# Substitutions in a minibinder against FliE from a Thermoplasmatota archaeon

The binder covered a surface formed by two strands and the helices and loops around them, where nonpolar side chains and accessible backbone were bordered by charged residues. The target is annotated as flagellar hook-basal body complex protein FliE from a Thermoplasmatota archaeon, and the sequence may represent one domain.

Target sequence: MMLILLAGMPGAGKEEFLKIARKEEYDIVRMGDVVRRRAEKKGISEKDIGTFANREREEHHGGIWADRTLSVLKEDRTVIDGIRSQSEVSIFKSELDREANIVAIHASPETRFERLKERGREDLPQTWEEFRDRDKRELDWGLGKVIARADHMIVNEGSLKEMHEKSRELLEKLELEYEDD

Starting design, a 64-residue minibinder: MSLRGFSRAERRAIIEFFELRAVLEVLELAGDGSLDADSYDDLEDEAIRRLNRFRAAVRRVRRQ

The predicted pose of the binder on its target:
């Protein structure tokens, strides 16, 4: 199985990588959707999903959502979006016959903030302070270490075309390495 | 860029060069506060590991 664990700070451009992976026929599994599906089955409202996710971690273990994500993997080539911690990475790596590939998408805080502002959505940070608070929460969960220890990194500071080209090139490289193994 | 005209050792060295370049780009951005301090330290260690991988790959090409 070819598994890509996709990580990045908010606004880094993970969706652009995912667009290219979809074109290359990778299956996309979002950990947040696994949480939502389980919450929906239990009749938990959307506003309570975060509390539910945390309660499940406390009642089972810190990596429970990685375990549950593994149980729904269907395709030989899959990208898992929403990795936040080394605990999750460790579970994916320990449960698979082949190494998972950690791919980090990164951009400066200023670039990421401007991209989030340009989207104009009410659920996204509108001020630098809100943005910094969101970033701090992600770093407190351990996302910075996932990024720093990633197997592959794409810096997304340039054009959309450059980001798509880098994404394509990375996928081609991973396929070559997968075939050589 | 096509890697088909290169030997296996040459392809490995080219790949390791681009992996090293990527981590150095992230490290440059991290100097502006994009990551927490512990993660910055991890990234420095990762850069050293990738540098050593690249040097090893170049040595293999030279032994061809």
């Amino acid at each position: 199985m070819m598994l890509i664990l996709l990580a990045g700070m908010p606004g880094a451009g993970k969706e652009e990588f995912l667009k290219i992976a979809r074109k290359e026929e990778y299956d996309i599994v979002r950990m947040g959707d696994v949480v939502r599906r389980r919450a929906e089955k239990k009749g938990i409202s959307e506003k309570d999903i975060g509390t539910f996710a945390n309660r499940e971690r406390e009642e089972h273990h810190g990596g429970i959502w990685a375990d549950r994500t593994l149980s729904v993997l269907k395709e030989d080539r899959t990208v898992i979006d929403g990795i936040r911690s080394q605990s999750e990475v460790s579970i994916f790596k320990s449960e698979l016959d082949r190494e998972a590939n950690i791919v980090a998408i990164h951009a400066s805080p200023e670039t990421r903030f401007e991209r989030l502002k340009e989207r104009g959505r009410e659920d996204l940070p509108q001020t630098w302070e809100e943005f910094r608070d969101r970033d701090k929460r992600e770093l407190d969960w351990g996302l910075g270490k996932v990024i720093a220890r990633a197997d592959h990194m794409i810096v997304n500071e340039g054009s959309l075309k450059e980001m798509h080209e880098k994404s394509r090139e990375l996928l081609e490289k991973l396929e070559l390495e997968y075939e050589d193994d | 860029m096509s890697l088909r005209g290169f030997s296996r050792a040459e392809r490995r060295a080219i790949i390791e060069f681009f992996e090293l370049r990527a981590v150095l780009e992230v490290l440059e951005l991290a100097g502006d506060g994009s990551l927490d301090a512990d993660s910055y330290d991890d990234l420095e260690d990762e850069a050293i590991r990738r540098l050593n991988r690249f040097r090893a790959a170049v040595r293999r090409v030279r032994r061809q």

All structures and outcomes here came from computational prediction, and no affinity was measured.

Initially, the binder's first helix laid Ala22, Val23 and Val26 against target Met153, while Glu19 engaged target His152 and Lys173. Its second helix ran along target residues 144 to 153. Each round altered the baseline, meaning the best design up to that point. Throughout, residues numbered up to 64 are the binder's, and those above 100 are the target's.

## Round 1: p.Glu19Met and p.Leu29Gly

With p.Glu19Met and p.Leu29Gly, the design was predicted to bind far more weakly than the starting baseline. Glu19 had hydrogen-bonded to target His152 and formed a salt bridge with Lys173, while Leu29 had rested against His106, Ala107, Val155 and Glu157. The variant could not be placed reliably. Losing either the polar group or the leucine's bulk may have contributed.

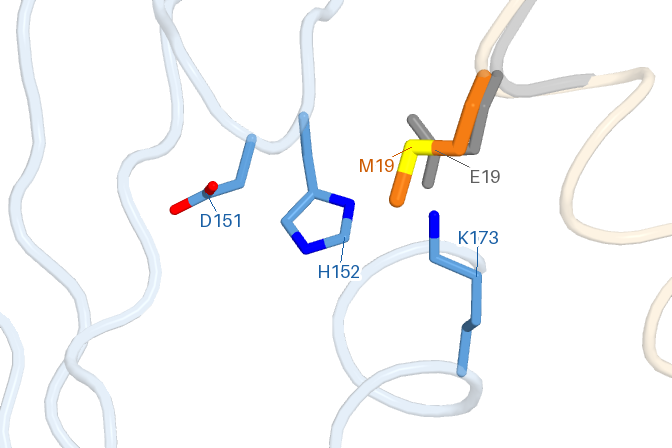
The p.Glu19Met variant is overlaid on the earlier pose, with the old side chain gray, the new one orange and target Asp151, His152 and Lys173 blue. Each close-up shows one of several predicted models, with close polar atoms joined by dashes; the text goes by what most predictions agree on, which may be fewer bonds.

## Round 2: p.Arg12Lys and p.Gly33Val

The substitutions p.Arg12Lys and p.Gly33Val lowered predicted affinity and were discarded. In the first helix, Lys12 kept the positive charge but lost arginine's salt bridge to target Glu177, perhaps through shorter reach. In the connecting loop, Gly33 had grazed Pro109, whereas valine found no consistent partner. Leu29 also lost contact with His106.

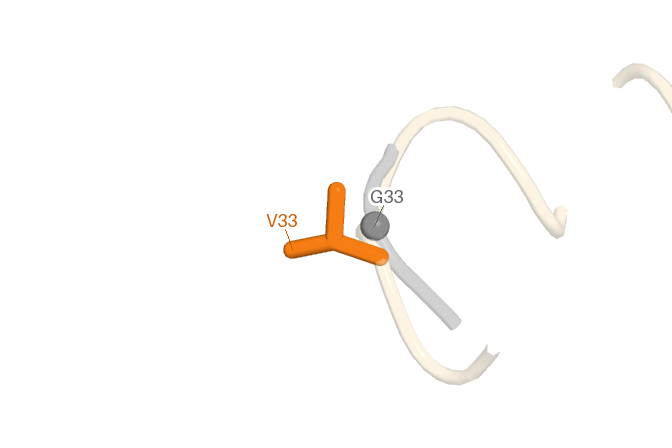
The p.Gly33Val site is shown, with no target residue near enough to draw.

## Round 3: p.Glu46Asn

The single substitution p.Glu46Asn was predicted to tighten binding and gave a new baseline. Glu46, in the second helix, had only skimmed target Ala148, Ala150 and Met153. Asn46 hydrogen-bonded to the backbone of both alanines. An amide can donate hydrogen bonds to backbone carbonyls, which a carboxylate cannot, and this probably explained the gain. Nearby, Asp42 gained contact with Arg149, and Arg50 gave up its bond to Ala150.

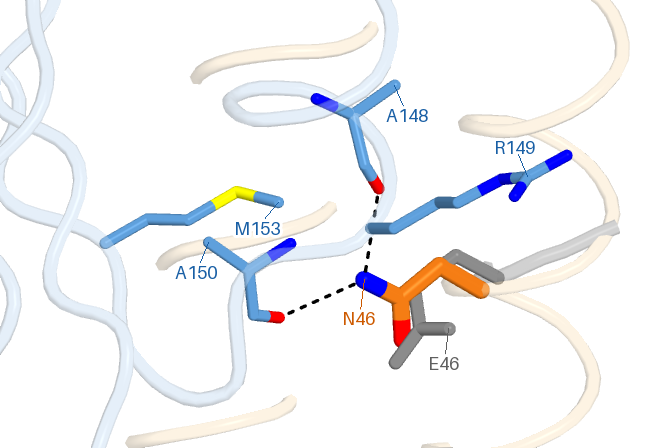
The p.Glu46Asn site is shown with target Ala148, Arg149, Ala150 and Met153.

## Round 4: p.Ala22Val and p.Gly33Trp

Combining p.Ala22Val with p.Gly33Trp gave a design expected to be a weaker binder than the baseline. Val22 lay against target Met153, as alanine had. Trp33 reached His106 and Ile147, but the backbone hydrogen bond that Gly33 made to Arg132 in this baseline disappeared. The loop may have depended on glycine's flexibility, although that substitution was not isolated.

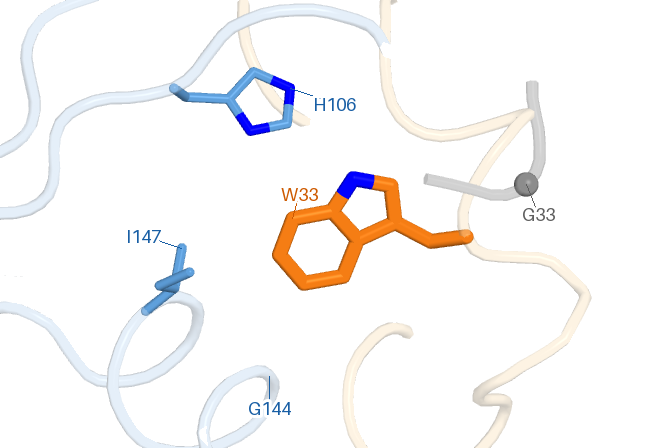
Target His106, Gly144 and Ile147 are drawn around p.Gly33Trp.

## Round 5: p.Ser2Asn and p.Ser39Leu

After p.Ser2Asn and p.Ser39Leu, predicted affinity was much lower, and the baseline stood. Neither residue at position 2 engaged the target consistently. Ser39, in the second helix, had touched target Gly144 and hydrogen-bonded to the Lys145 backbone. Leucine touched both but lacked the hydroxyl for that bond, a plausible cause of the decline. Leu43 also lost its contact with Met153.

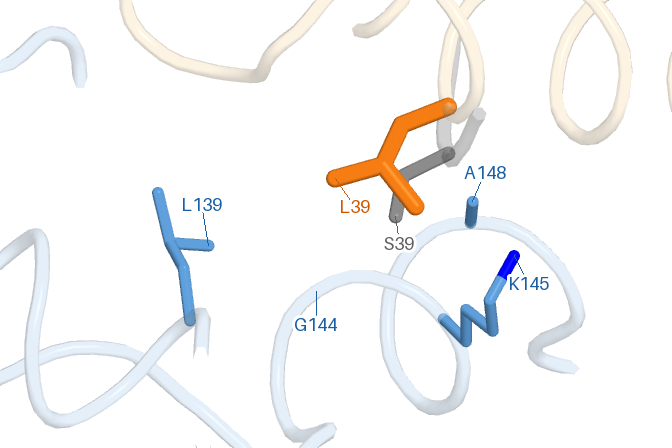
The p.Ser39Leu site appears beside target Leu139, Gly144, Lys145 and Ala148.

## Round 6: p.Glu19Gln and p.Asp36Ile

The variant carrying p.Glu19Gln and p.Asp36Ile was predicted to bind much more weakly and was dropped. Gln19 stayed against target His152, but exchanged the hydrogen bond to it and the Lys173 salt bridge for a bond to the Met153 backbone. In the loop, Ile36 lost aspartate's marginal contacts with Leu139 and Gly144. New contacts from Phe18 to Lys173 and Arg50 to Asp151 evidently did not compensate.

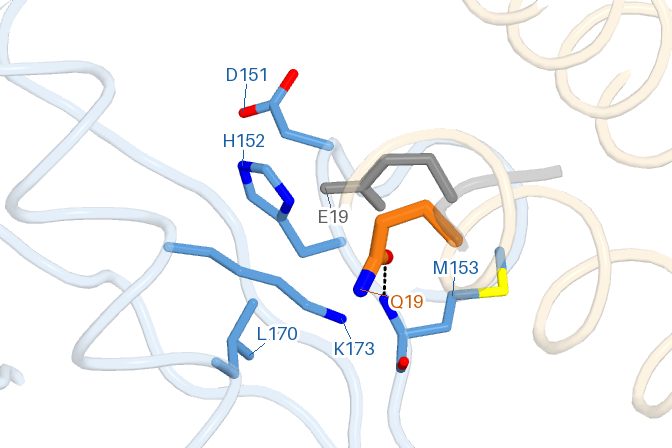
Target Asp151, His152, Met153, Leu170 and Lys173 are shown around p.Glu19Gln.

## Round 7: p.Ile15Gln and p.Leu43Trp

Introducing p.Ile15Gln and p.Leu43Trp put predicted affinity far below the baseline. Ile15 had leaned on target Lys173 and Glu177, and Leu43 on Ala148 and Met153. No dependable arrangement emerged for the variant. Glutamine may have weakened nonpolar packing, or tryptophan may have been too large for its site.

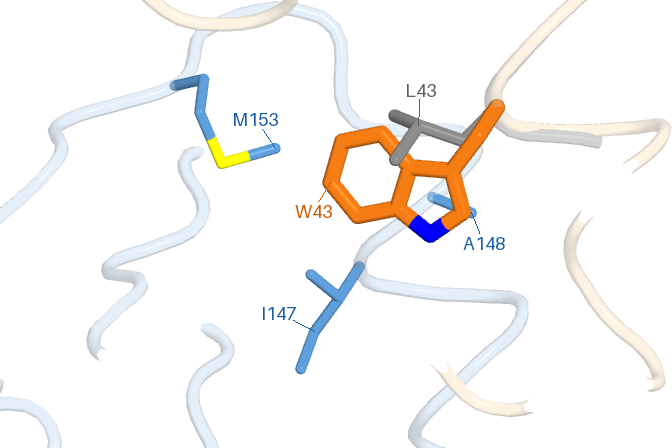
The p.Leu43Trp site is shown with target Ile147, Ala148 and Met153.

## Round 8: p.Asn46Phe

On its own, p.Asn46Phe was expected to make a far weaker binder, so asparagine stayed. Phenylalanine's side chain cannot reproduce the hydrogen bonds to the backbone of target Ala148 and Ala150, and the binder's position became uncertain. Together with round 3, this suggested that the site favored a compact hydrogen-bond donor.

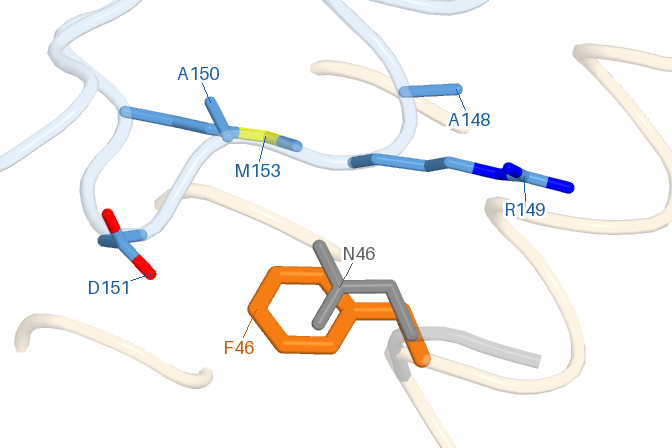
Target Ala148, Arg149, Ala150, Asp151 and Met153 are drawn around p.Asn46Phe.

## Round 9: p.Glu19Phe and p.Ser39Asp

The pair p.Glu19Phe and p.Ser39Asp sharply reduced predicted affinity and was not kept. No reliable complex was obtained. Phenylalanine removed the group that had bonded to target His152 and Lys173. Aspartate replaced the hydroxyl beside the Gly144 and Lys145 backbone with a charge that carbonyl oxygens might repel. Either change could have been responsible.

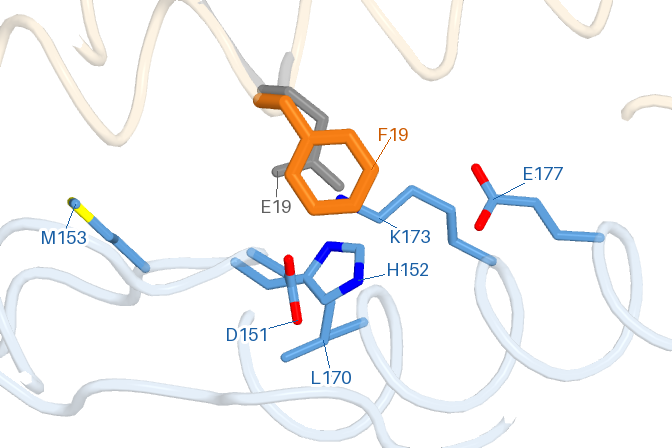
The p.Glu19Phe variant is overlaid on the earlier pose beside target Asp151, His152, Met153, Leu170, Lys173 and Glu177.

## Round 10: p.Val26Tyr and p.Leu43His

With p.Val26Tyr and p.Leu43His, binding was predicted to be much weaker than in the baseline. Val26 had contacted target His106 and Met153, and Leu43 had contacted Ala148 and Met153. The variant had no well-defined placement, possibly because rigid, partly polar rings fitted poorly around the methionine.

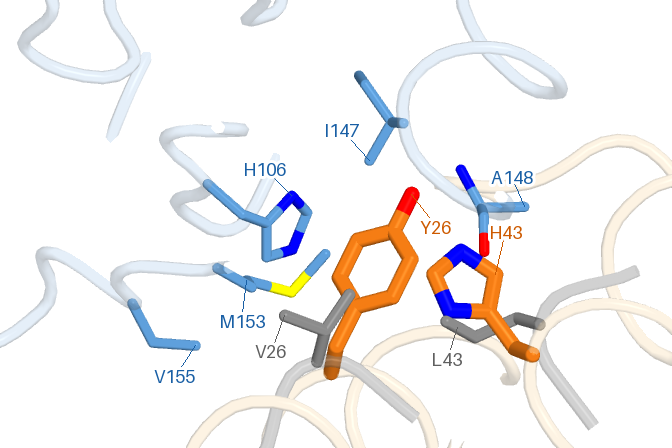
Both p.Val26Tyr and p.Leu43His appear with target His106, Ile147, Ala148, Met153 and Val155.

## Round 11: p.Glu19Asn and p.Leu29Arg

The design with p.Glu19Asn and p.Leu29Arg was predicted to bind more tightly, and both entered the baseline. Asn19 kept a hydrogen bond to target His152 and added one to the Asp151 backbone. It lost the Lys173 salt bridge but no longer held a negative charge near Glu177. Arg29 replaced leucine's packing against His106, Val155 and Glu157 with a salt bridge to Glu157.

Better charge matching at either site may have helped. Elsewhere, Leu35 gained contacts with Gly144 and Ile147, while Ser34 lost its packing against Pro109 and Arg50 its bond to Asp151.

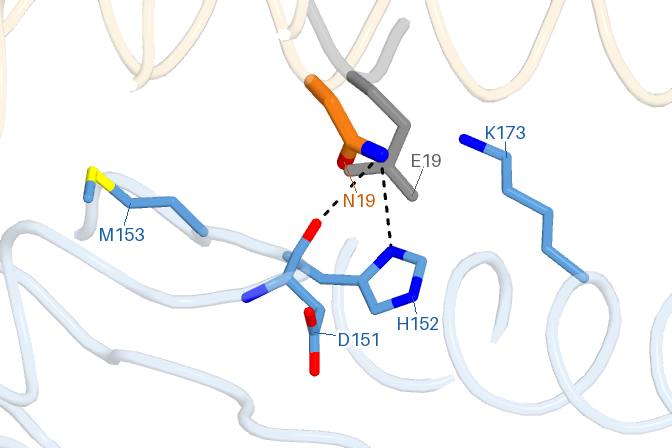
The p.Glu19Asn site is shown with target Asp151, His152, Met153 and Lys173.

## Round 12: p.Arg11Gly and p.Asp36Glu

Following p.Arg11Gly and p.Asp36Glu, predicted affinity fell steeply, and neither was retained. Arg11, in the first helix, had contacted target Leu176 and paired with Asp180, and glycine did neither. Binder Arg4, Arg8 and Ile15 also lost contacts along that target helix. These losses may have outweighed gains that included Glu36 settling against Leu139 and Gly144, and Arg12 pairing with Asp180.

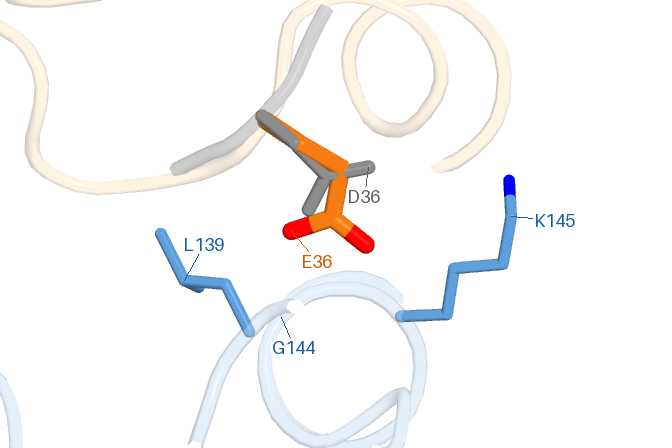
Target Leu139, Gly144 and Lys145 are drawn beside p.Asp36Glu.

## Round 13: p.Met1Leu and p.Asp32Asn

Together, p.Met1Leu and p.Asp32Asn were expected to yield a weaker binder, leaving the baseline unchanged. Met1 had brushed target Glu169 and Glu172, and Asp32 had brushed Ser108 and Pro109. Neither replacement held a contact, although Arg29 and Arg50 gained some. The contacts did not clearly explain this result.

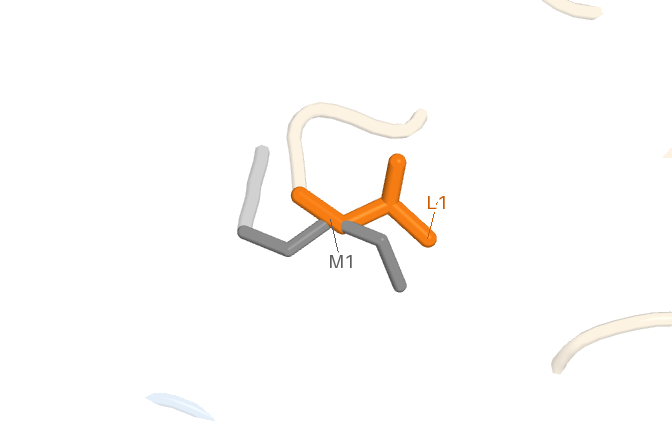
The p.Met1Leu site appears without target residues, none being close enough to draw.

## Round 14: p.Ser2Gly and p.Ser39Ala

A variant with p.Ser2Gly and p.Ser39Ala was predicted to bind far more weakly and was set aside. In this baseline, Ser2 had hydrogen-bonded to target Glu172, and Ser39 to the backbone of Gly144 and Lys145. All these bonds disappeared, as did that between Gly33 and Arg132, although Ala39 still touched both neighbors. This suggested that small size alone was insufficient at position 39, though Gly2 may have shared responsibility.

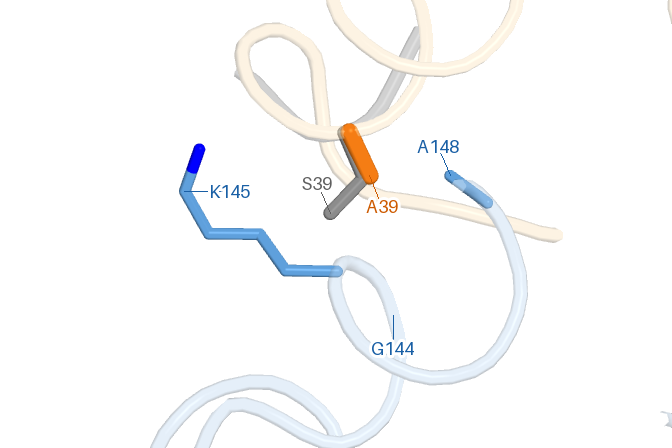
The p.Ser39Ala site is shown with target Gly144, Lys145 and Ala148.

## Round 15: p.Val26Gln and p.Ser34His

For p.Val26Gln with p.Ser34His, predicted affinity was far lower than the baseline's. Val26 had rested on target His106, while Ser34 in the loop had lightly touched several residues, including His106 to Pro109. The variant's binding mode was unresolved. Polarity at position 26 or crowding at position 34 could have accounted for this.

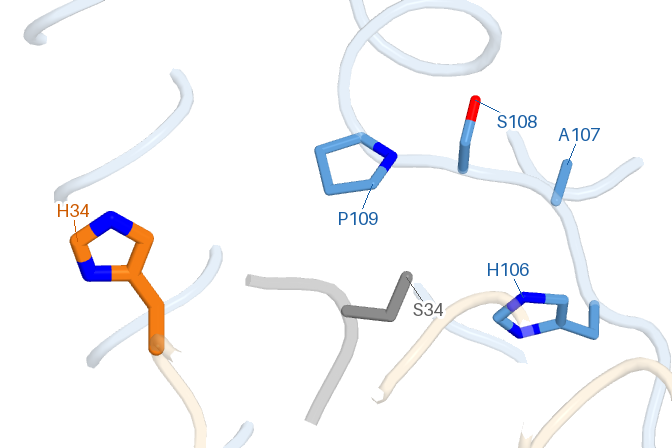
The p.Ser34His variant is overlaid on the earlier pose beside target His106, Ala107, Ser108 and Pro109.

## Round 16: p.Met1Lys and p.Leu35Ile

The substitutions p.Met1Lys and p.Leu35Ile were predicted to weaken binding greatly and were discarded. Lys1 had no lasting target contact. Ile35 kept leucine's contact with target Ile147 but not Gly144, and Ser39 lost both its packing and its hydrogen bond there. Branching nearer the backbone may have shifted the loop, and new contacts from Ser34, Asp36 and Asp38 apparently did not offset the losses.

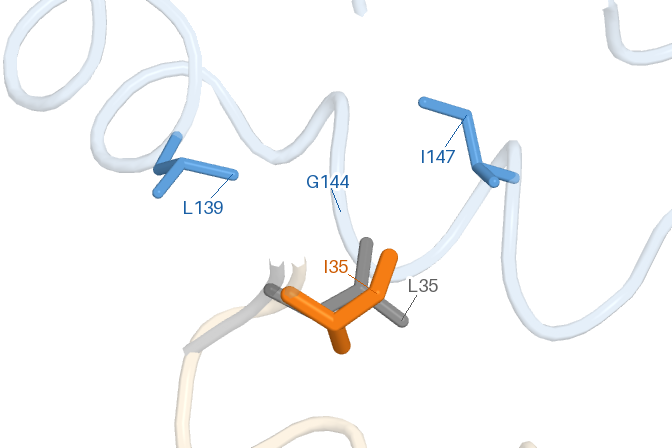
Target Leu139, Gly144 and Ile147 are drawn around p.Leu35Ile.

## Round 17: p.Ala22Asp and p.Val26Leu

With p.Ala22Asp and p.Val26Leu, predicted affinity was higher, and the variant became the baseline. Asp22 remained against target Met153 and added a salt bridge to Lys173, the former partner of Glu19. Whereas Val26 had contacted only His106 in the preceding baseline, the longer Leu26 also reached Met153 and Val155. Both charge pairing and fuller nonpolar coverage may have contributed. Among other shifts, Met1 engaged Glu172 and Leu176, and Leu35 lost contact with Ile147.

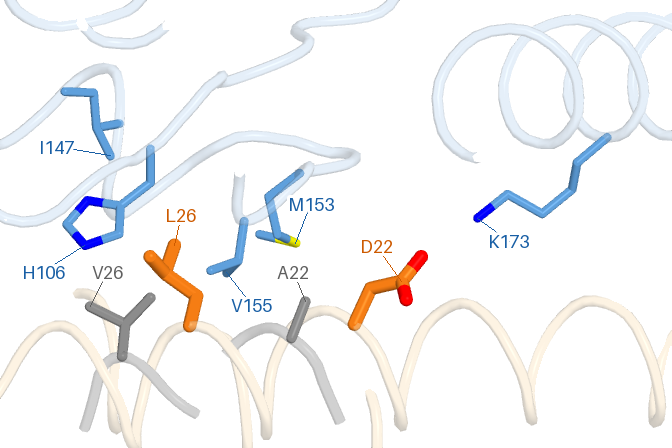
Both p.Val26Leu and p.Ala22Asp appear with target His106, Ile147, Met153, Val155 and Lys173.

## Round 18: p.Asp32Asn and p.Asp42Thr

The pair p.Asp32Asn and p.Asp42Thr left predicted affinity about the same, and the baseline was kept. Asn32 removed a negative charge near target Glu110. Thr42 lay against Lys145, Ala148 and Arg149 but lost aspartate's salt bridges to the two basic residues, while binder Asp38 took over pairing with Lys145. Gains and losses may have roughly cancelled.

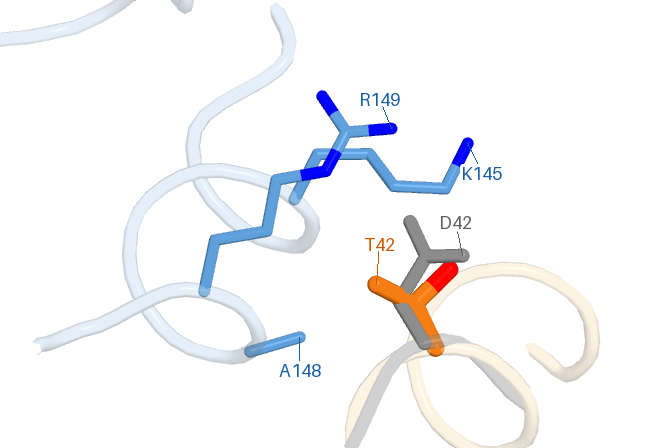
The p.Asp42Thr site is shown with target Lys145, Ala148 and Arg149.

## The final design

The best design came from round 17 and carried p.Glu19Asn, p.Ala22Asp, p.Val26Leu, p.Leu29Arg and p.Glu46Asn. It was predicted to bind far more tightly than the starting design, with a confidently modelled interface.

Final sequence: MSLRGFSRAERRAIIEFFNLRDVLELLERAGDGSLDADSYDDLEDNAIRRLNRFRAAVRRVRRQ

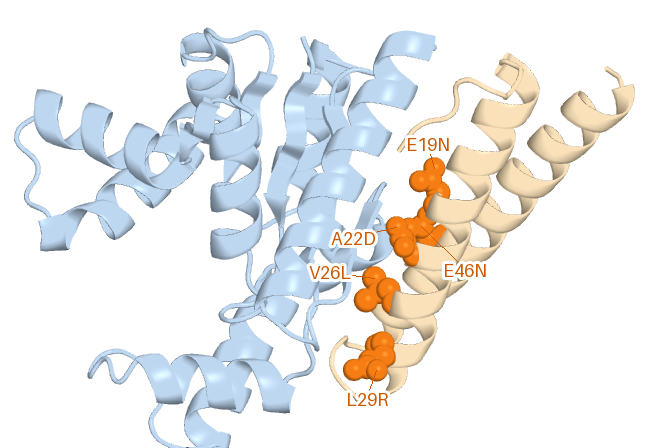
The whole final complex is shown with the target pale blue, the binder pale orange and side chains that differ from the start as orange spheres.

## What this target wants from a binder

The predictions favored an aliphatic center, with binder Val23, Leu26 and Leu43 covering the patch formed by target His106, Ala148, Met153 and Val155. Around it, they favored short polar side chains: Asn46 for the Ala148 and Ala150 backbone, Ser39 for the Lys145 backbone, and Asn19, which finally bonded to His152, Lys173 and Glu177. Only position 46 was tested alone, so the other preferences were inferred from paired substitutions and modelled contacts.

At the rim, the favored design matched charges, placing Arg11 and Arg12 against the target's acidic C-terminal end, Asp22 against Lys173, and Arg29 near Glu157. The charge at position 42 appeared replaceable. The predictions disfavored designs with aromatic rings at positions 19, 26, 43 or 46, without the Ser39 hydroxyl or either arginine at 11 and 12, or with any of the substitutions tried in loop positions 33 to 36.